Side-chain changes in a minibinder against a Russulales CPL1-like protein

The starting design is a 72-residue, three-helix minibinder that rests its second and third helices, and the loop leading into the second, against a CPL1-like domain-containing protein from Russulales.

Target sequence, possibly one domain of the protein: MVSSQLCPATLSACPISSDAISRDVNMLITHGFECVDFRTDLESCGGCAVVDASHDCTSIDGVKSVSCVSGRCQVNACQRGFIPSADGELCLPVL

Starting design: MMERIMREAERMWREVERLAAKKPAQIYIFLSLRDKYRELQRIYRGGESERALRLLRHNMRRFEKLYRLFLQ

In silico complex, binder last:
């Protein structure tokens, strides 16, 4: 959920807690928000992680190195015991 | 309270800086850590308040997660 009233034109507002997931500007101000770039932010890639945890690239199981490119997580390296999936979106256990 | 959080963040950031040349594959994590550390500093310099503390704690949790990932 995005509010252009709270952030510069290229950024989107994300609540910092689940209590403020609504789009109400007053709730965001009261409970806290941050302005993020959905295109490149590792922790809000393509959307707010508090709304959908898959937007947090750093939470990919087994990931070591990751980037956010055009709003999609790209796995650059996996931890020992994992290898990147064919589509580059996950780390899969080797064993 | 905010001072303690910032001292810990600074300690962690200094270690990240020291190790950065040894971990070139972690460039995107490093850049995110740098941006987050700058955000922590900005919140801290803006003064103490309940809102500032909530924002600082939120950003510190994310900074710690990135830091642990960087060290792996």
């Amino acid at each position: 959920m995005v509010s252009s009233q709270l952030c510069p034109a290229t950024l989107s507002a994300c609540p910092i807690s689940s209590d403020a997931i609504s789009r109400d500007v007053n709730m965001l101000i009261t409970h806290g928000f941050e302005c993020v770039d959905f295109r490149t932010d590792l922790e809000s890639c393509g959307g707010c992680a508090v709304v959908d945890a898959s937007h947090d690239c750093t939470s990919i199981d087994g990931v070591k190195s990751v980037s956010c490119v055009s709003g999609r997580c790209q796995v650059n390296a996996c931890q020992r015991g994992f290898i990147p999936s064919a589509d580059g979106e996950l780390c899969l256990p080797v064993l | 309270m905010m001072e303690r959080i910032m001292r810990e963040a600074e300690r962690m950031w200094r270690e990240v800086e020291r190790l950065a040349a040894k971990k070139p594959a972690q460039i995107y994590i490093f850049l995110s850590l740098r941006d987050k550390y700058r955000e922590l500093q900005r919140i801290y310099r803006g003064g103490e308040s309940e809102r500032a503390l909530r924002l600082l704690r939120h950003n510190m949790r994310r900074f710690e997660k990135l830091y642990r990932l960087f060290l792996q």

Helix 3 supplies most of the interface. Binder R54, L55 and H58 lie by target I16 and T30, binder R62 and K65 pair with the target's acidic E34, E43 and D56, and binder L69 and Q72 reach toward target V63, K64 and Q79. From helix 2, K36 also meets target E43, while the preceding loop hydrogen-bonds to a target strand at K64 and S65. All structures and effects on binding described here are computed, not measured in a laboratory.

1. A25E is predicted to be neutral relative to the starting design. This binder loop residue hydrogen-bonds to target S65 through its backbone, which glutamate does as readily as alanine. The side chain seems to matter little, and the change is not kept.

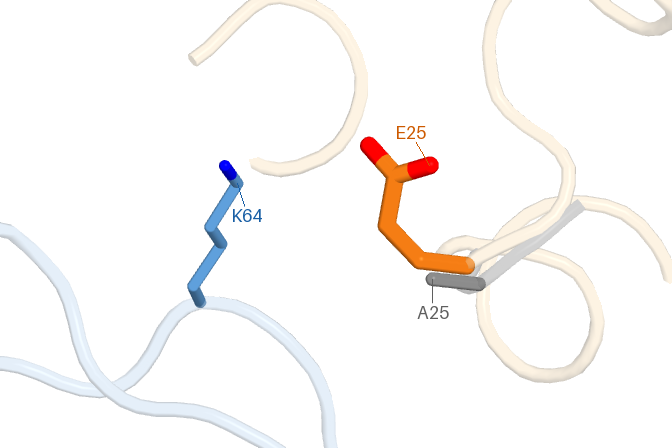
Binder A25E beside target K64, with the old side chain in gray, the new one in orange and the target in blue. The close-ups each come from a single predicted structure, whose polar contacts are dashed; the text counts only contacts that most of the models share.

2. With Y28L and R62Y, predicted binding is much weaker. In the starting design, Y28 lies against target S67 and R62 forms salt bridges with target E34 and E43. The mutant cannot be placed reliably on the target, so its contacts are unknown. Losing a positive charge beside those acids may contribute, but the two changes cannot be separated.

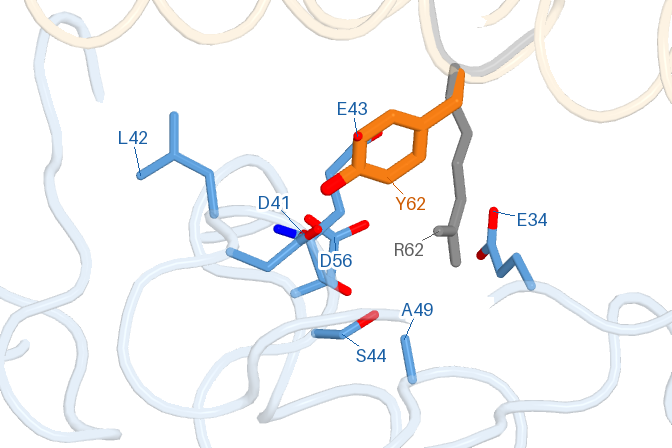
R62Y overlaid on the earlier design's pose, near target E34, E43 and D56.

3. The pair A25N and Y28S is predicted to be neutral. N25 retains the backbone bond to target S65, while S28 trades the ring's packing against target S67 for a hydrogen bond to the backbone of target V66. An aromatic ring appears dispensable here, though neither change is carried forward.

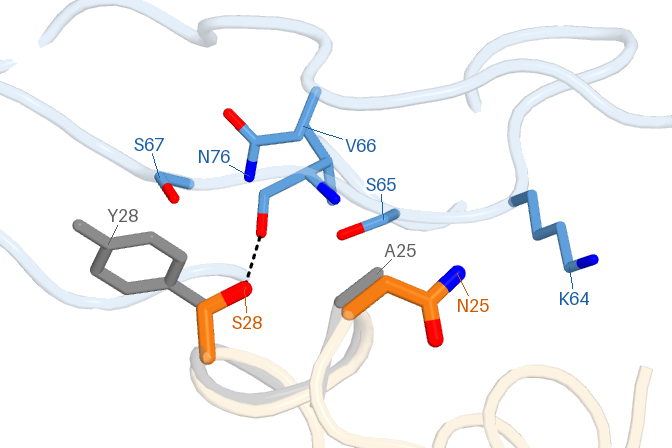
Y28S and A25N along target K64, S65, V66 and S67.

4. R54Q leaves predicted binding about the same. Arginine donates a hydrogen bond to the backbone of target T30; glutamine bonds to the backbone of target H31 instead and leans on target I16, which binder L55 no longer does. One long polar side chain seems able to replace another, and the starting design remains the best design so far.

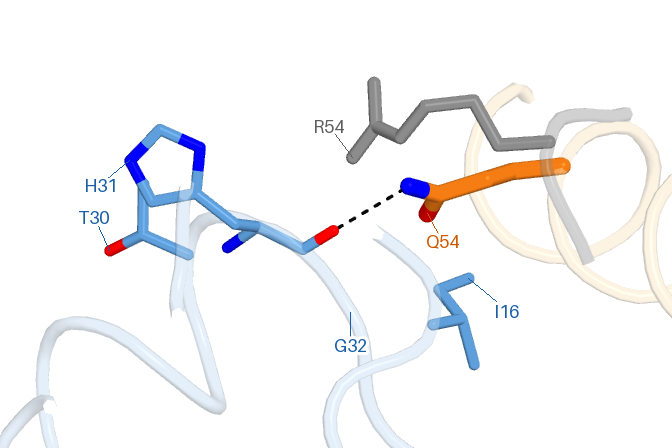
R54Q with target I16, T30, H31 and G32.

5. Combining A25V with L66V is predicted to be strongly deleterious. Beforehand, the A25 backbone bonds to target S65 and L66 rests against target E43; afterward, no dependable binding mode emerges. Valine is shorter than leucine and less favorable in a helix, which casts suspicion on L66V, although A25V cannot be cleared.

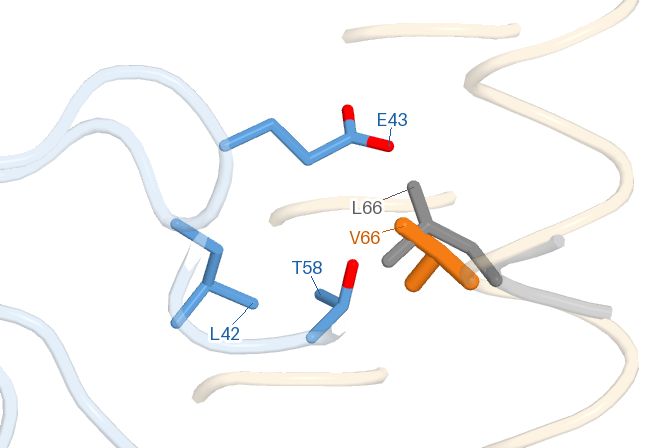
L66V among target L42, E43 and T58.

6. Predicted binding is weaker for the mutant carrying H58N and K65I. H58 normally touches target I16 and hydrogen-bonds to target E34, while K65 pairs with target D56 and lies along target T58 and S59. The mutant's placement is uncertain, but asparagine offers less packing surface and isoleucine cannot form a salt bridge, so either could be responsible.

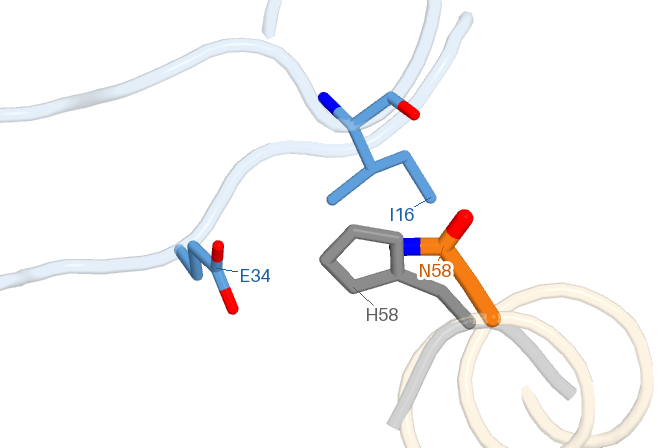
H58N superimposed on the earlier design's pose, beside target I16 and E34.

7. K36E together with K65E makes predicted binding far weaker. The lysines form salt bridges with target E43 and D56, respectively, and the mutant has no trustworthy bound arrangement. Repulsion is the likely reason, since both changes aim a negative charge at an acidic surface.

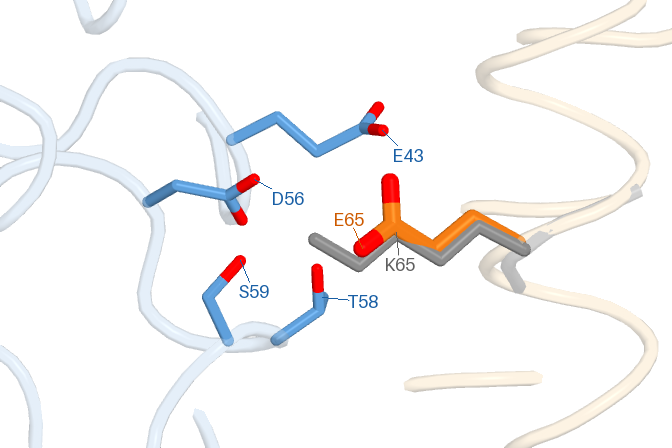
K65E laid onto the earlier design's pose, with target E43, D56, T58 and S59.

8. R51L with Q72S is predicted to be strongly beneficial, and this mutant becomes the best design so far. R51 only grazes target I29, whereas L51 brushes the target stretch from I29 to G32. S72 keeps the hydrogen bond to target Q79 without glutamine's packing, and binder R54 now settles against target I16. Leucine may suit this largely uncharged patch better than arginine, but such modest shifts do not fully explain the gain or show which change provides it.

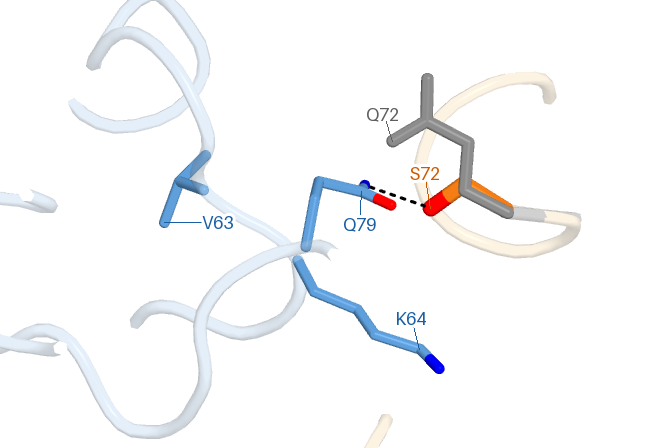
Q72S near target V63, K64 and Q79.

9. On its own, L51F gives much weaker predicted binding. Phenylalanine presses against target G32, which leucine merely skims, and binder Q26 gains contact with target S65. The added contacts do not account for the loss; possibly the rigid ring is too bulky so close to the target's backbone. L51 stays.

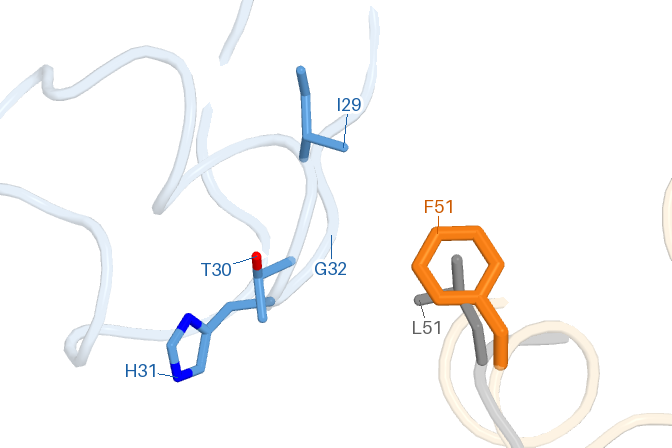
L51F facing target I29, T30, H31 and G32.

10. The mutant with R62Y and S72N is predicted to be deleterious. Y62 still lies against target E43 and finds a hydrogen bond to target D56, but gives up arginine's salt bridges to target E34 and E43. N72 loses the bond to target Q79, and binder R54 comes away from target I16. Both mutants containing Y62 fare poorly, though each has a second change.

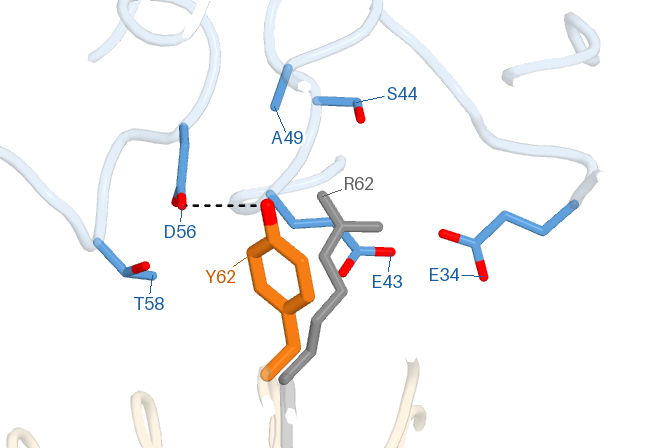
R62Y among target E34, E43, D56 and T58.

11. Predicted binding is stronger with Y28D and R62S, and both are carried forward. D28 hydrogen-bonds to target S67, where tyrosine had packed, and S62 hydrogen-bonds to target E43 in place of arginine's salt bridges. Nearby, binder K36 switches from target E43 to E34, binder Q26 engages target S65, and binder K65 loses its bond to target S59. A positive charge at position 62 is evidently not essential, perhaps because a small residue lets the neighboring lysines reach the acids. Either change could supply the benefit.

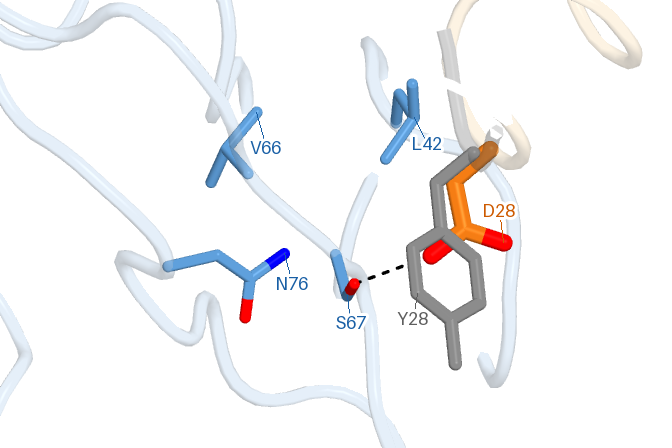
Y28D with target L42, V66, S67 and N76.

12. R54A plus S62T is predicted to be highly deleterious. Alanine cannot make arginine's bond to the target T30 backbone and scarcely reaches target I16. Threonine touches target E43 without serine's hydrogen bond. Binder K65 also shifts, regaining its bond to target S59 but losing the salt bridge to target E43 and the bond to target T58 that it has in the best design so far. Lost polar contacts at either site could explain the drop.

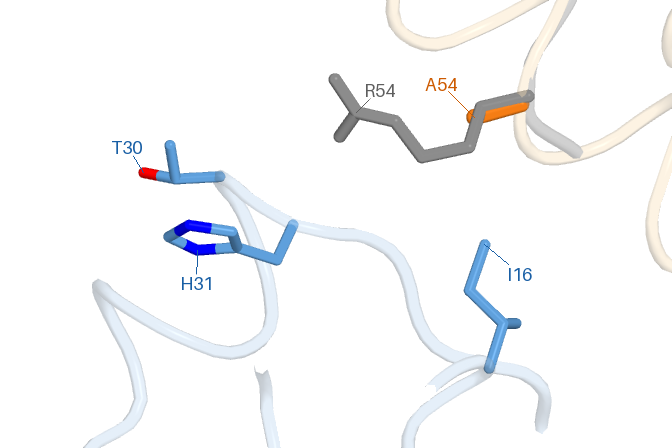
R54A beside target I16, T30 and H31.

13. The single change K36R is predicted to be beneficial and joins the best design so far. Lysine pairs only with target E34, whereas arginine spans target E34 and E43, probably helped by its longer reach and broad charged group. Binder H58 and L66 gain packing against target E34 and T58, respectively, although binder Q26 lets go of target S65.

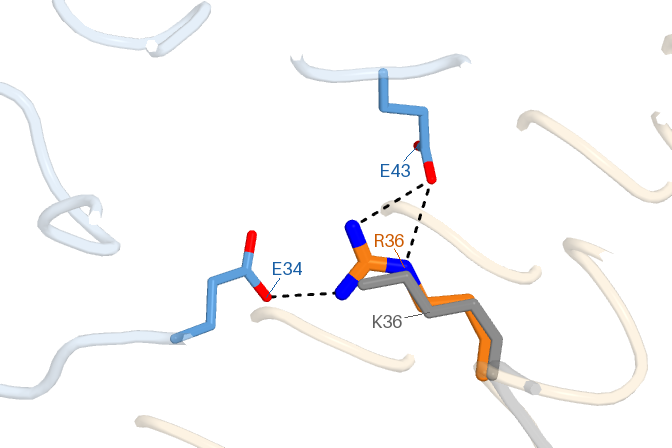
K36R with target E34 and E43.

14. When R36N is paired with H58S, predicted binding becomes far weaker. The changes remove the arginine that bridges target E34 and E43 and the histidine that sits against target I16 and E34. No reliable complex is modelled, but the shorter, neutral replacements plausibly leave target E34 without a partner.

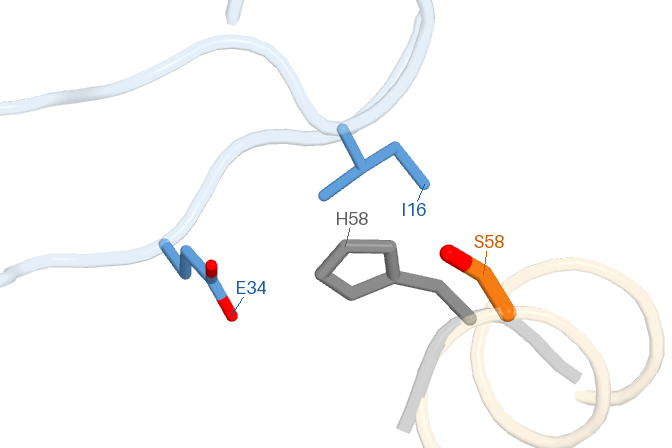
H58S overlaid on the earlier design's pose, near target I16 and E34.

15. L66F and L69Q together are predicted to be severely deleterious. L66 fits against target E43 and T58, and L69 against target T58, V63 and K64, forming a largely nonpolar contact beside the salt bridges. Where the mutant would sit is unclear. Crowding by phenylalanine and the cost of burying a polar glutamine are both reasonable explanations.

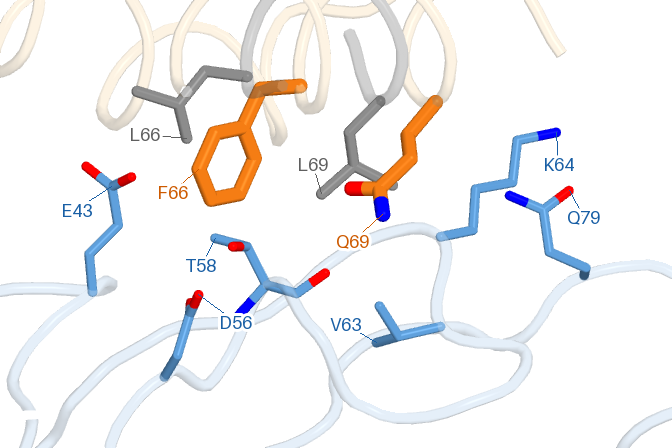
L66F and L69Q laid onto the earlier design's pose, by target E43, T58, V63 and K64.

16. Predicted binding is essentially unchanged by R4E with S32A. Binder position 4, on helix 1, has no consistent target contact in either form, and position 32 only brushes target L42 as serine or alanine. Their peripheral location probably explains the tolerance, and neither change is retained.

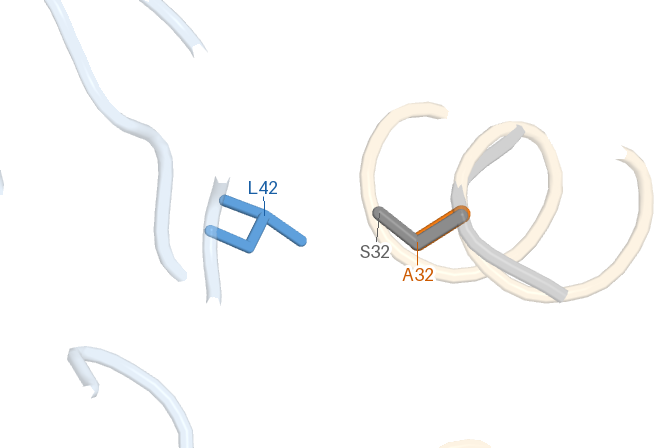
S32A next to target L42.

17. Q26W with R36K yields much weaker predicted binding. W26 preserves the hydrogen bond to the target K64 backbone and adds packing there, and K36 still reaches target E34 and E43 in this model. Elsewhere, binder L66 parts from target T58 and binder S72 loses its bond to target Q79. Undoing K36R probably costs something, but the contacts at the changed positions do not explain so large a fall.

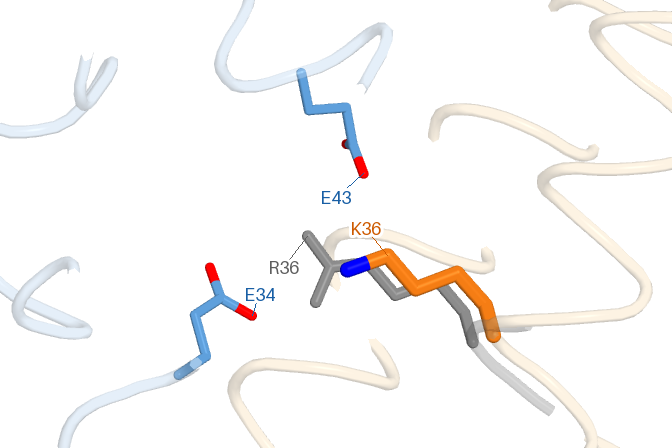
R36K beside target E34 and E43.

18. Binder I29T, combined with R36K, is predicted to be strongly deleterious. Isoleucine lightly touches target L42, K64 and S65, while threonine grazes only L42. K36 pairs with target E34 but not E43, and again the binder loses the L66 contact with target T58 and the S72 bond to target Q79. The repeated pattern points toward R36K without excluding a cost from I29T.

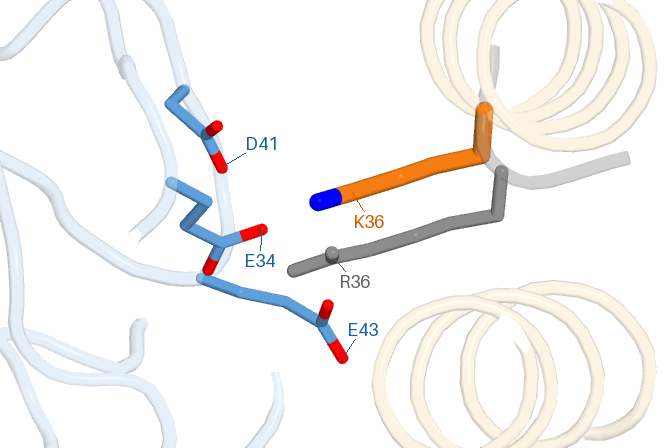
R36K near target E34, D41 and E43.

19. For R54T with S62V, predicted binding is much weaker. R54 had bonded to the target T30 backbone and S62 to target E43, and the mutant finds no convincing position on the target. Threonine is probably too short for the first bond, and valine has no hydroxyl for the second. Both also branch close to the backbone, which could unsettle helix 3.

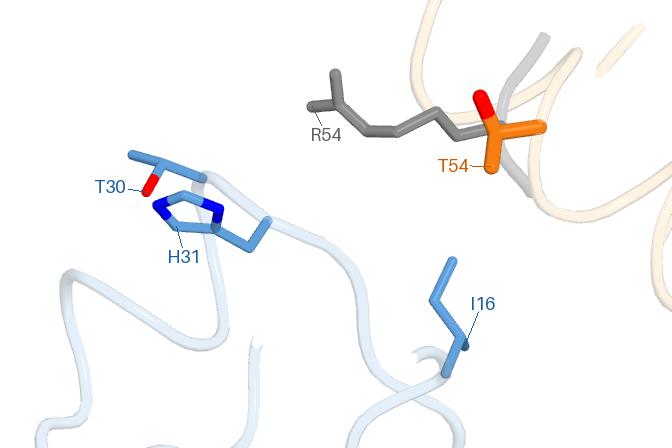
R54T superimposed on the earlier design's pose, with target I16, T30 and H31.

The best design overall is mutant 13, which carries Y28D, K36R, R51L, R62S and Q72S. Its predicted binding is far stronger than that of the starting design, and its interface is modelled with confidence.

Final design: MMERIMREAERMWREVERLAAKKPAQIDIFLSLRDRYRELQRIYRGGESELALRLLRHNMRSFEKLYRLFLS

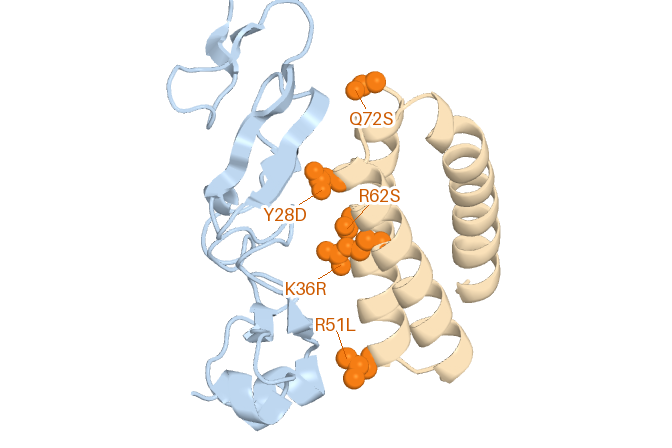
The whole final complex, with the target in pale blue, the binder in pale orange and side chains that differ from the start as orange spheres.

The predictions favor a binder that meets the target's acidic E34, E43 and D56 with well-placed positive charges: arginine at binder position 36 and lysine at 65, supported by histidine at 58 and a small hydrogen-bonding serine at 62. On one flank, leucines at 66 and 69 cover the surface around target T58. On the other, L55 rests on target I16, position 51 does better with leucine than phenylalanine, and position 54 suits a long polar residue, arginine or glutamine, that reaches the target backbone at T30 or H31. At the edges, the binder loop at 25 and 26 hydrogen-bonds to the target strand, and the small polar D28 and S72 bond to target S67 and Q79.

The predictions disfavor acids facing the acidic patch, a bulky ring at binder position 51, short side chains at 36, 54 or 58, tyrosine, threonine or valine at 62, and the replacements tried for L66 and L69. Only the preferences for arginine over lysine at 36 and leucine over phenylalanine at 51, and the tolerance of glutamine at 54 and glutamate at 25, rest on single changes; the rest come from paired changes or modelled contacts and are less certain.